A protein surface that mixes exposed hydrophobic side chains with open backbone groups poses a double problem: a binder has to cover the first closely while offering hydrogen bonds to the second. The target here, a VOC domain-containing protein from Alphaproteobacteria, presents such a site across several strands and their neighboring loops.

The target sequence, which may be one domain of the protein, is: MPWFEIYVEDMKRARKFYEGLLGVELNLEDMPGGEMEMYLFPGEMSLPRAAGALIKHPMRKPNEQGHLLYFSVPDCATTAEWAAEAGVPVFVEKQSIGEHGFIAIIGDSEGNAVGLHSWV

The starting design is a minibinder of 87 residues: SMNIYDLLREILKNDEPSEEQVKALIAFARELLRYIARDFYGIDDTSGFTPTLSKDGNKVTVVFEMEDGDEIITITMTFSEADDDNQ

Modelled complex:
Amino acid sequence: MPWFEIYVEDMKRARKFYEGLLGVELNLEDMPGGEMEMYLFPGEMSLPRAAGALIKHPMRKPNEQGHLLYFSVPDCATTAEWAAEAGVPVFVEKQSIGEHGFIAIIGDSEGNAVGLHSWV
Amino acid sequence: SMNIYDLLREILKNDEPSEEQVKALIAFARELLRYIARDFYGIDDTSGFTPTLSKDGNKVTVVFEMEDGDEIITITMTFSEADDDNQ
């Protein structure tokens, strides 16, 4: 899985959203210089690296990533329902993409579009 | 220009959204279509997809259809607001 970045406006709000959405803990990456705040998504257990990060930087705005990130979840409909209850819109309700499984697309707490993928 | 969260809320609130609001939502839906078409269908040019927007209750649906030989590729996007209702 290549490294991914999600740009955020409010780090505390974004951490709460993604930790709840994915059932993970995000960890502070100490960033000397003070210009950027960074929290890391957990990586694979067998590899000593993070999967990606939430990034707050004055020059990086939500939706400037240029790519739609898909998170693998057990059932994208259940995760999208959680997201709707958490106060964000659902942009694409669960739909089949043929042999590739199912996707949904939601908004996050920061105004990003975020994809969800599941095999059921 | 309104952010997509506010745009969707306005469209769902009004019985008859303005032509400008409809075009804006379709433009956002086409941006999402580019990701889906490229990533899952191998289609880099989405200009051949014709959008149709409909509204039903608290949902707005945009259906994109494109002819590919004798087949029609259909990609449906259903937009809804955050769920504030516990019922």

All structures and effects on binding described here are computational predictions, not measurements.

In the starting model, the binder's first two helices cover a patch around the target's F91, I103 and I105, while its third strand makes backbone hydrogen bonds with the target's V90, E93 and Q95. Each variant carries one substitution in the binder and is compared with the reference, meaning the best design so far. A substitution is carried forward only if it improves on that reference.

The first variant changes Y to F at position 5. In helix 1, Y5 rests against the target's P89, F91, G107 and G111 and forms a hydrogen bond to the backbone of target D108. Predicted affinity decreases, and the variant has no reliably modelled binding position, so its new contacts are unknown. Phenylalanine lacks only the hydroxyl, which suggests that the hydrogen bond matters.

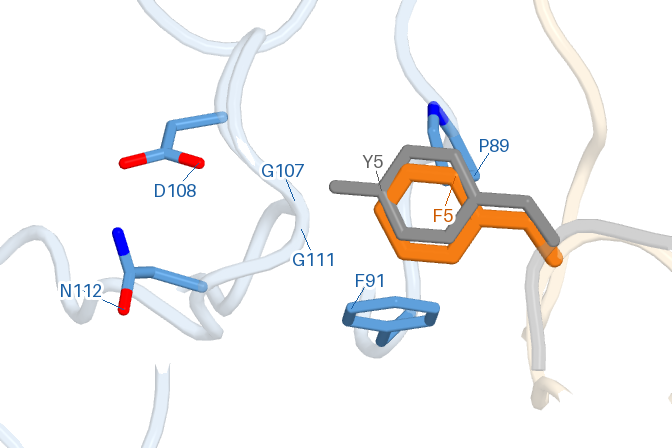
Y to F at position 5, with the old side chain in gray, the new one in orange, and target P89, F91, G107, D108, G111 and N112 in blue. Here and below, any dashes link polar atoms that lie close in one sampled model; some don't hold up in repeat predictions, and the text doesn't count them.

Next door, the binder's I4 touches target F91. Changing I to F at position 4 decreases predicted affinity and leaves the arrangement of the complex uncertain. Two aromatic rings can pack well together, but a space that suits isoleucine may not admit a larger, flat side chain.

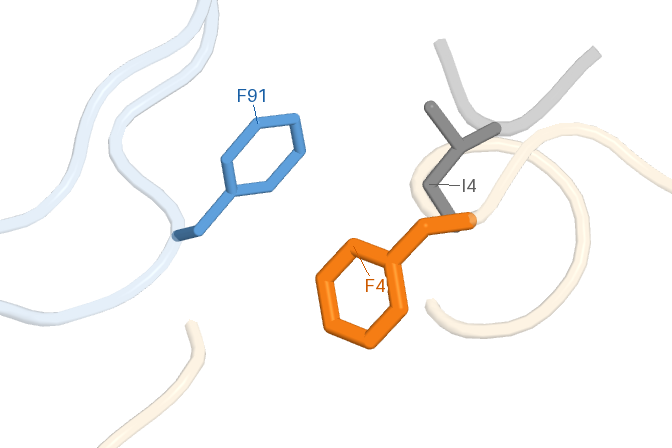
I to F at position 4, beside target F91.

In helix 2, the binder's D39 only grazes target Y70. With D to Y at position 39, predicted affinity decreases. No dependable pose emerges, and the faint original contact does not explain the loss.

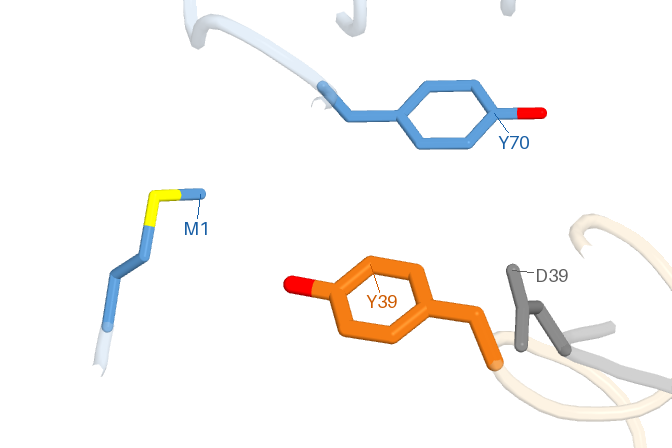
D to Y at position 39, with target M1 and Y70.

The substitution T to N at position 76 falls in strand 3, where the backbone of T76 hydrogen-bonds to target Q95. Predicted affinity is essentially unchanged, so threonine stays. N76 makes the same bond, as is reasonable for an interaction that uses the main chain common to both residues.

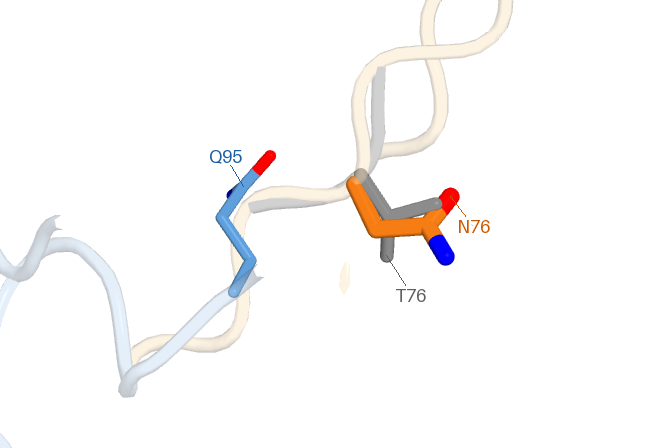
T to N at position 76, next to target Q95.

From strand 2, the binder's K59 lies against target E93 and forms a salt bridge with it. Reversing the charge, K to E at position 59, decreases predicted affinity. The binder can no longer be placed with confidence, plausibly because an attraction has given way to repulsion between two carboxylates.

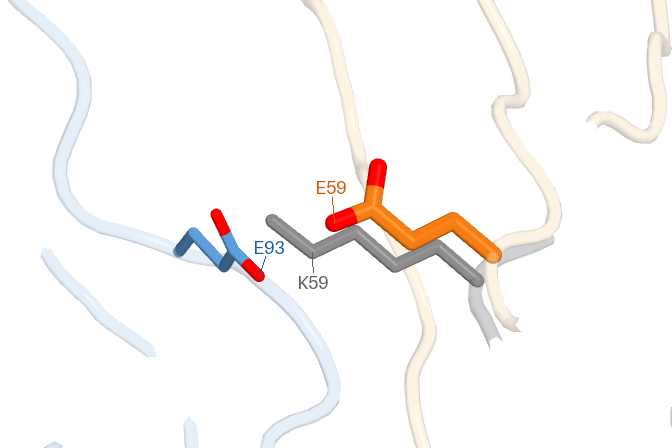
K to E at position 59, with target E93.

Another variant changes Q to E at position 21, a helix 2 residue with no persistent contact to the target. Predicted affinity holds about level, and the substitution is not kept. E21 also stays clear of the target, so the added charge probably has little to act on.

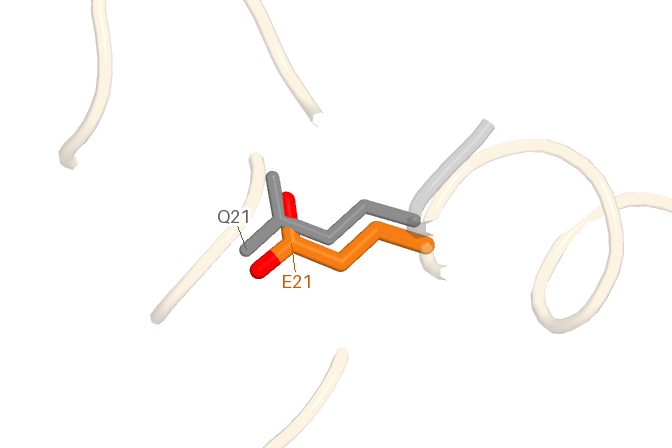
Q to E at position 21, with no target residue near enough to draw.

Farther along helix 2, I36 sits against the target's I103 and I105. On changing I to F at position 36, predicted affinity decreases, and the modelling does not settle on a binding geometry. The position remains hydrophobic, so shape is the likelier problem: a rigid ring may crowd the two target isoleucines.

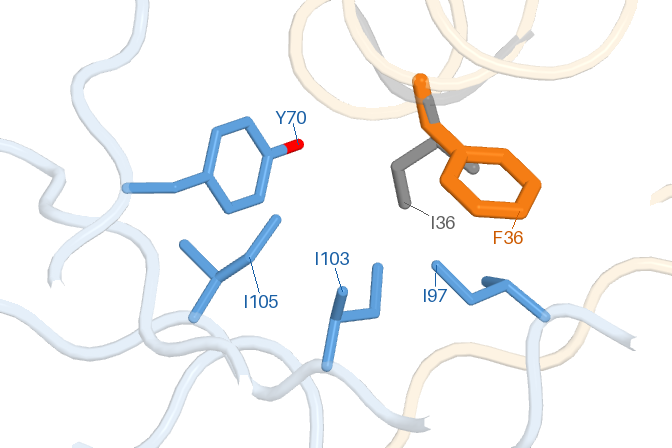
I to F at position 36, with the variant overlaid on the earlier design's pose, among target Y70, I97, I103 and I105.

The binder's S80, in strand 3, pairs backbone to backbone with target V90. The substitution S to E at position 80 brings a decrease in predicted affinity, with no trustworthy pose. Glutamate could in principle make the same backbone bond, so its side chain is the suspect, perhaps because it brings negative charge near target E93.

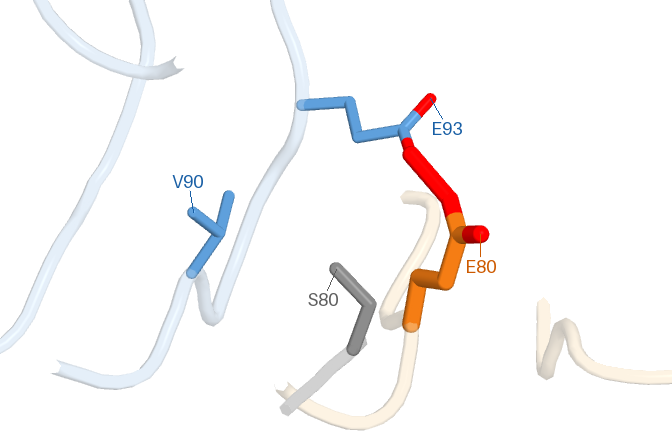
S to E at position 80, with target V90 and E93.

Changing L to V at position 32 shortens a helix 2 side chain that touches both F91 and I105 of the target. Predicted affinity decreases, and the new contacts cannot be read reliably. Valine may fail to reach across to both partners, and its branching next to the backbone is also less suited to a helix.

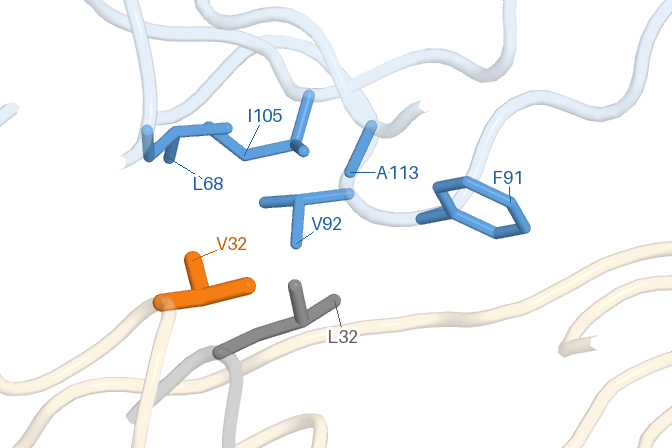
L to V at position 32, amid target L68, F91, V92, I105 and A113.

Back in helix 1, Y to S at position 5 replaces the tyrosine that lies over target P89 and F91 and bonds to the backbone of target D108. The result is a decrease in predicted affinity and an ill-defined complex. Serine has a hydroxyl too, but it probably holds that group too far from the target, and it offers none of the ring's packing surface.

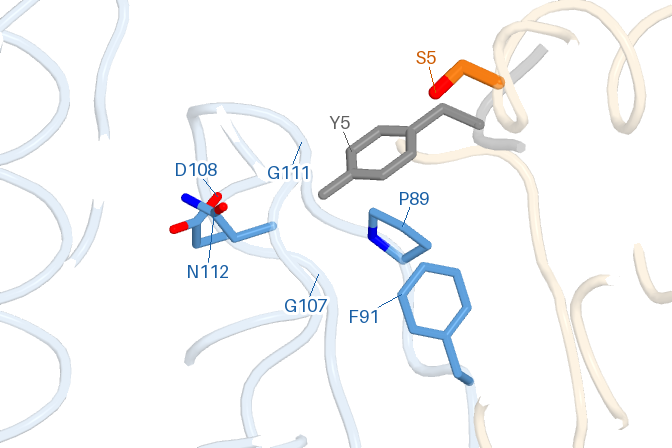
Y to S at position 5, with target P89, F91, G107, D108, G111 and N112.

The substitution L to I at position 32 exchanges the leucine against target F91 and I105 for its isomer. Predicted affinity decreases, and the binder's placement becomes doubtful. Since size is conserved, lost bulk cannot be the whole story at this position. Isoleucine and valine both branch at the beta carbon, which may suit the helix or the packing less well.

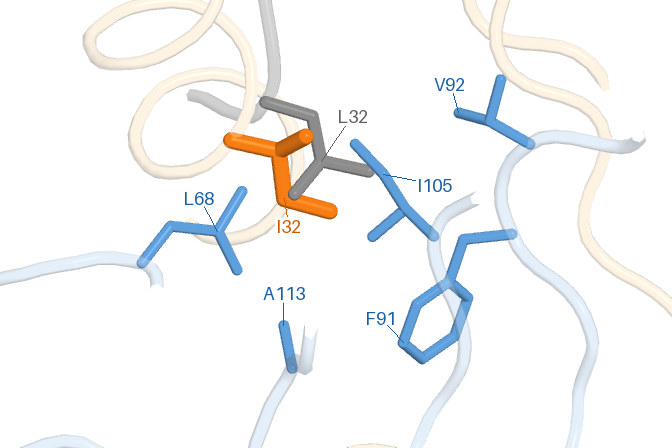
L to I at position 32, surrounded by target L68, F91, V92, I105 and A113.

One helical turn away, the binder's Y35 leans on H67 and L68 in a target loop. With Y to V at position 35, predicted affinity decreases. There is no firm pose to inspect, but the much shorter valine probably leaves that loop uncovered.

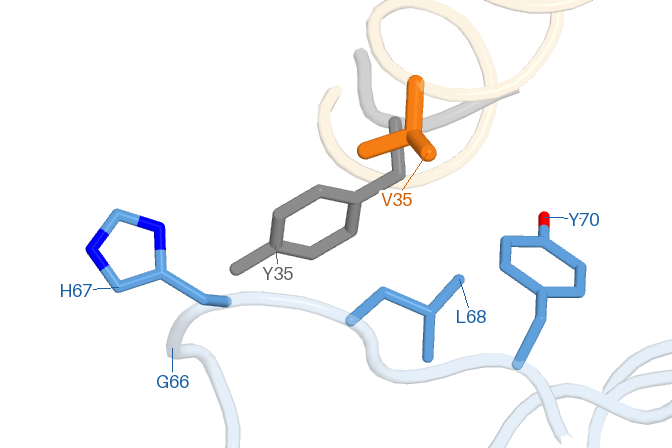
Y to V at position 35, near target G66, H67, L68 and Y70.

The next variant changes L to P at position 32, again replacing the contact with target F91 and I105. Predicted affinity decreases, and no convincing bound arrangement is found. Proline lacks the backbone NH that a helix uses for hydrogen bonding, so it may distort helix 2 as well as giving up leucine's fit.

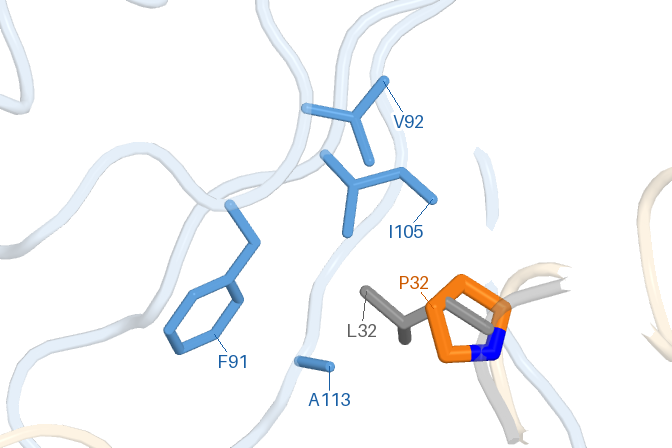
L to P at position 32, with the variant superimposed on the earlier design's pose, beside target F91, V92, I105 and A113.

The binder's F28, also in helix 2, presses against target F91. Substituting F to L at position 28 decreases predicted affinity and leaves the binding mode unresolved. Leucine is hydrophobic but smaller and not aromatic, so it likely covers the target's ring less completely.

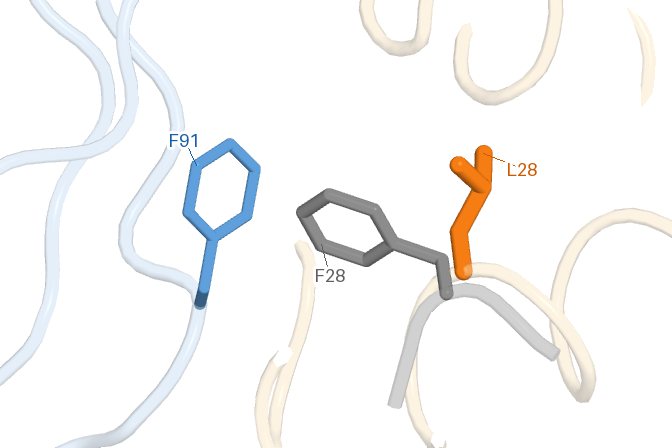
F to L at position 28, against target F91.

With Y to R at position 5, a long cationic side chain replaces the ring that contacts target P89, F91, G107 and G111 and the hydroxyl that reaches target D108. Predicted affinity decreases, without a reliable model of the new contacts. Taken with phenylalanine and serine, this suggests that the position needs both a ring and a well-placed hydrogen bond donor.

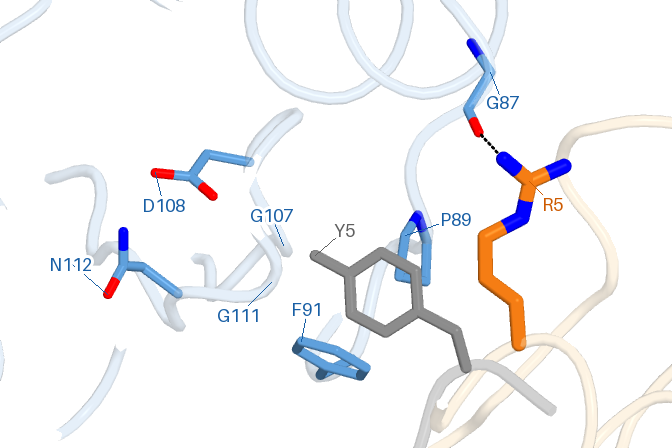
Y to R at position 5, with target G87, P89, F91, G107, D108, G111 and N112.

In strand 3, the binder's M77 rests on target V92. When the change is M to Q at position 77, predicted affinity increases, and this variant becomes the reference. Q77 still rests on target V92, so the contacts do not explain the gain. One possibility is that glutamine, similar in length, preserves the packing while its amide is better suited to nearby water.

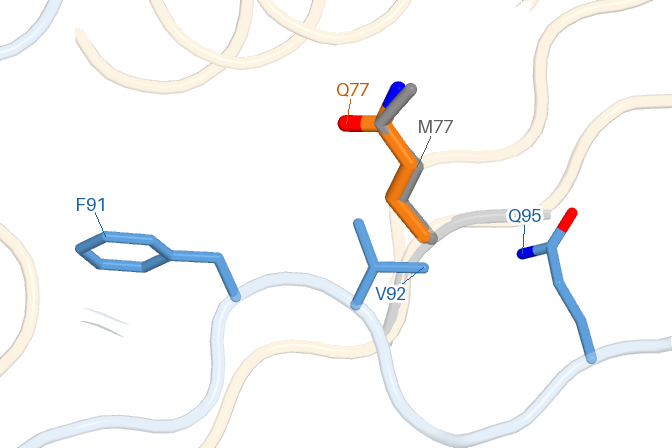
M to Q at position 77, with target F91, V92 and Q95.

On this new background, I to L at position 4 moves the branch point of a side chain that touches target F91. Predicted affinity decreases sharply, and the binder loses its well-defined pose. As phenylalanine is also unfavorable here, the position appears to depend on the particular shape of isoleucine.

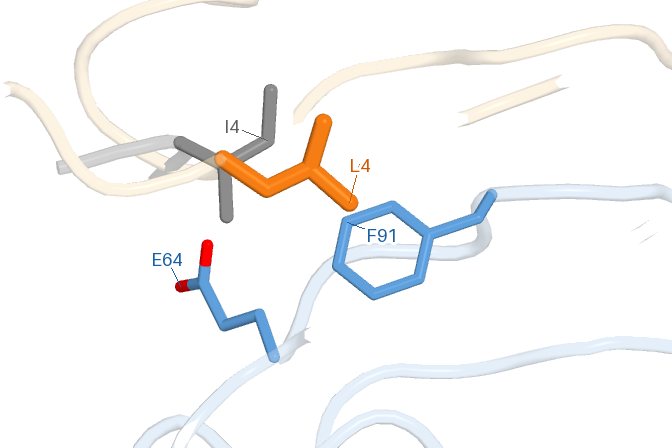
I to L at position 4, with target E64 and F91.

The binder's F79 meets target F91 from strand 3. Changing F to S at position 79 increases predicted affinity, and the reference now carries both Q77 and S79. The serine has no lasting target contact in this model, but binder Q77 now reaches target F91, and binder D83 no longer lies close to the like-charged target E85. The benefit may therefore be indirect, with removal of the ring letting the strand and its following loop settle differently.

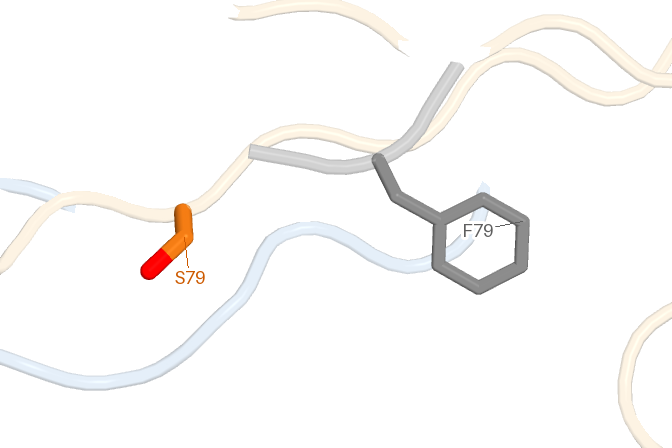
F to S at position 79, with the old binder overlaid on the new pose and no target residue close enough to draw.

In the loop after strand 3, the binder's E81 only brushes target G87. With E to F at position 81, predicted affinity increases greatly, and the substitution joins the reference. F81 lies against the target's V88 and P89, while the contact between binder Q77 and target F91 is lost. The likely gain comes from burying nonpolar surface that a charged glutamate is poorly suited to cover.

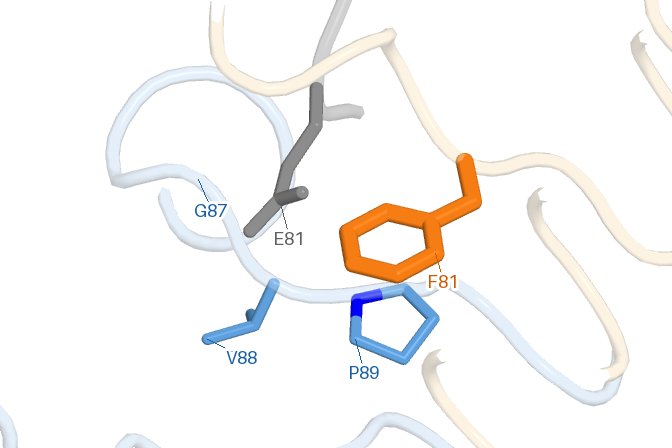
E to F at position 81, with the old binder overlaid on the new pose, beside target G87, V88 and P89.

The best design overall combines M to Q at position 77, F to S at position 79 and E to F at position 81. Its predicted affinity is far higher than that of the starting design, and its interface is modelled with confidence.

Its sequence is: SMNIYDLLREILKNDEPSEEQVKALIAFARELLRYIARDFYGIDDTSGFTPTLSKDGNKVTVVFEMEDGDEIITITQTSSFADDDNQ

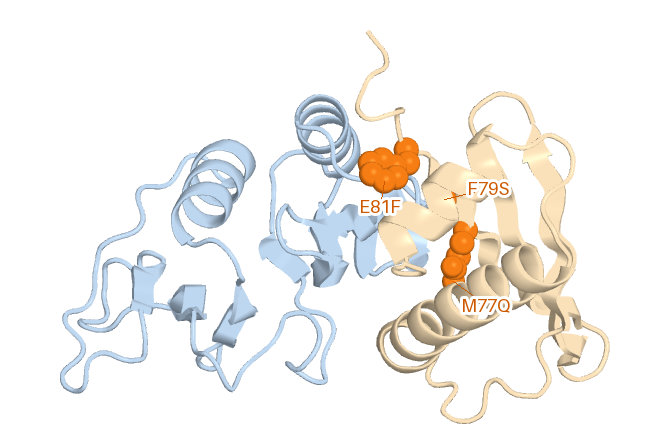
The whole final complex, with the target in pale blue, the binder in pale orange and the side chains that differ from the start as orange spheres.

Against this target, the predictions favor a closely fitted hydrophobic cover for target F91, supplied in the final model by the binder's I4, Y5, L8, F28 and L32. Shape appears to count as much as hydrophobicity: isoleucine is preferred at position 4 and leucine at 32, and neither tolerates the other isomer. Position 28 favors phenylalanine over leucine. Position 5 favors tyrosine, which in the final complex hydrogen-bonds to the backbone of target D108 and N112. The binder's Y35 and I36 extend the cover to target H67, L68, I103 and I105, with a large ring preferred at 35 and a compact aliphatic group at 36. Binder F40 contacts target Y70, I97, H100 and I103, though no variant tests it.

Along the strand pairing, the predictions favor keeping the backbone hydrogen bonds of binder positions 76, 78 and 80, with a positive charge at 59 opposite target E93. Polar side chains suit this part of the binder: glutamine at 77, and serine at 79, which in the final model touches target F91 and hydrogen-bonds to its backbone. At position 81, a large hydrophobic ring over target V88 and P89 is strongly favored. The substitutions to avoid, by these predictions, are acidic residues at 59 or 80, aromatic bulk at 4, 36 or 39, proline at 32, and trimming or reshaping of the helical side chains that already fit the target.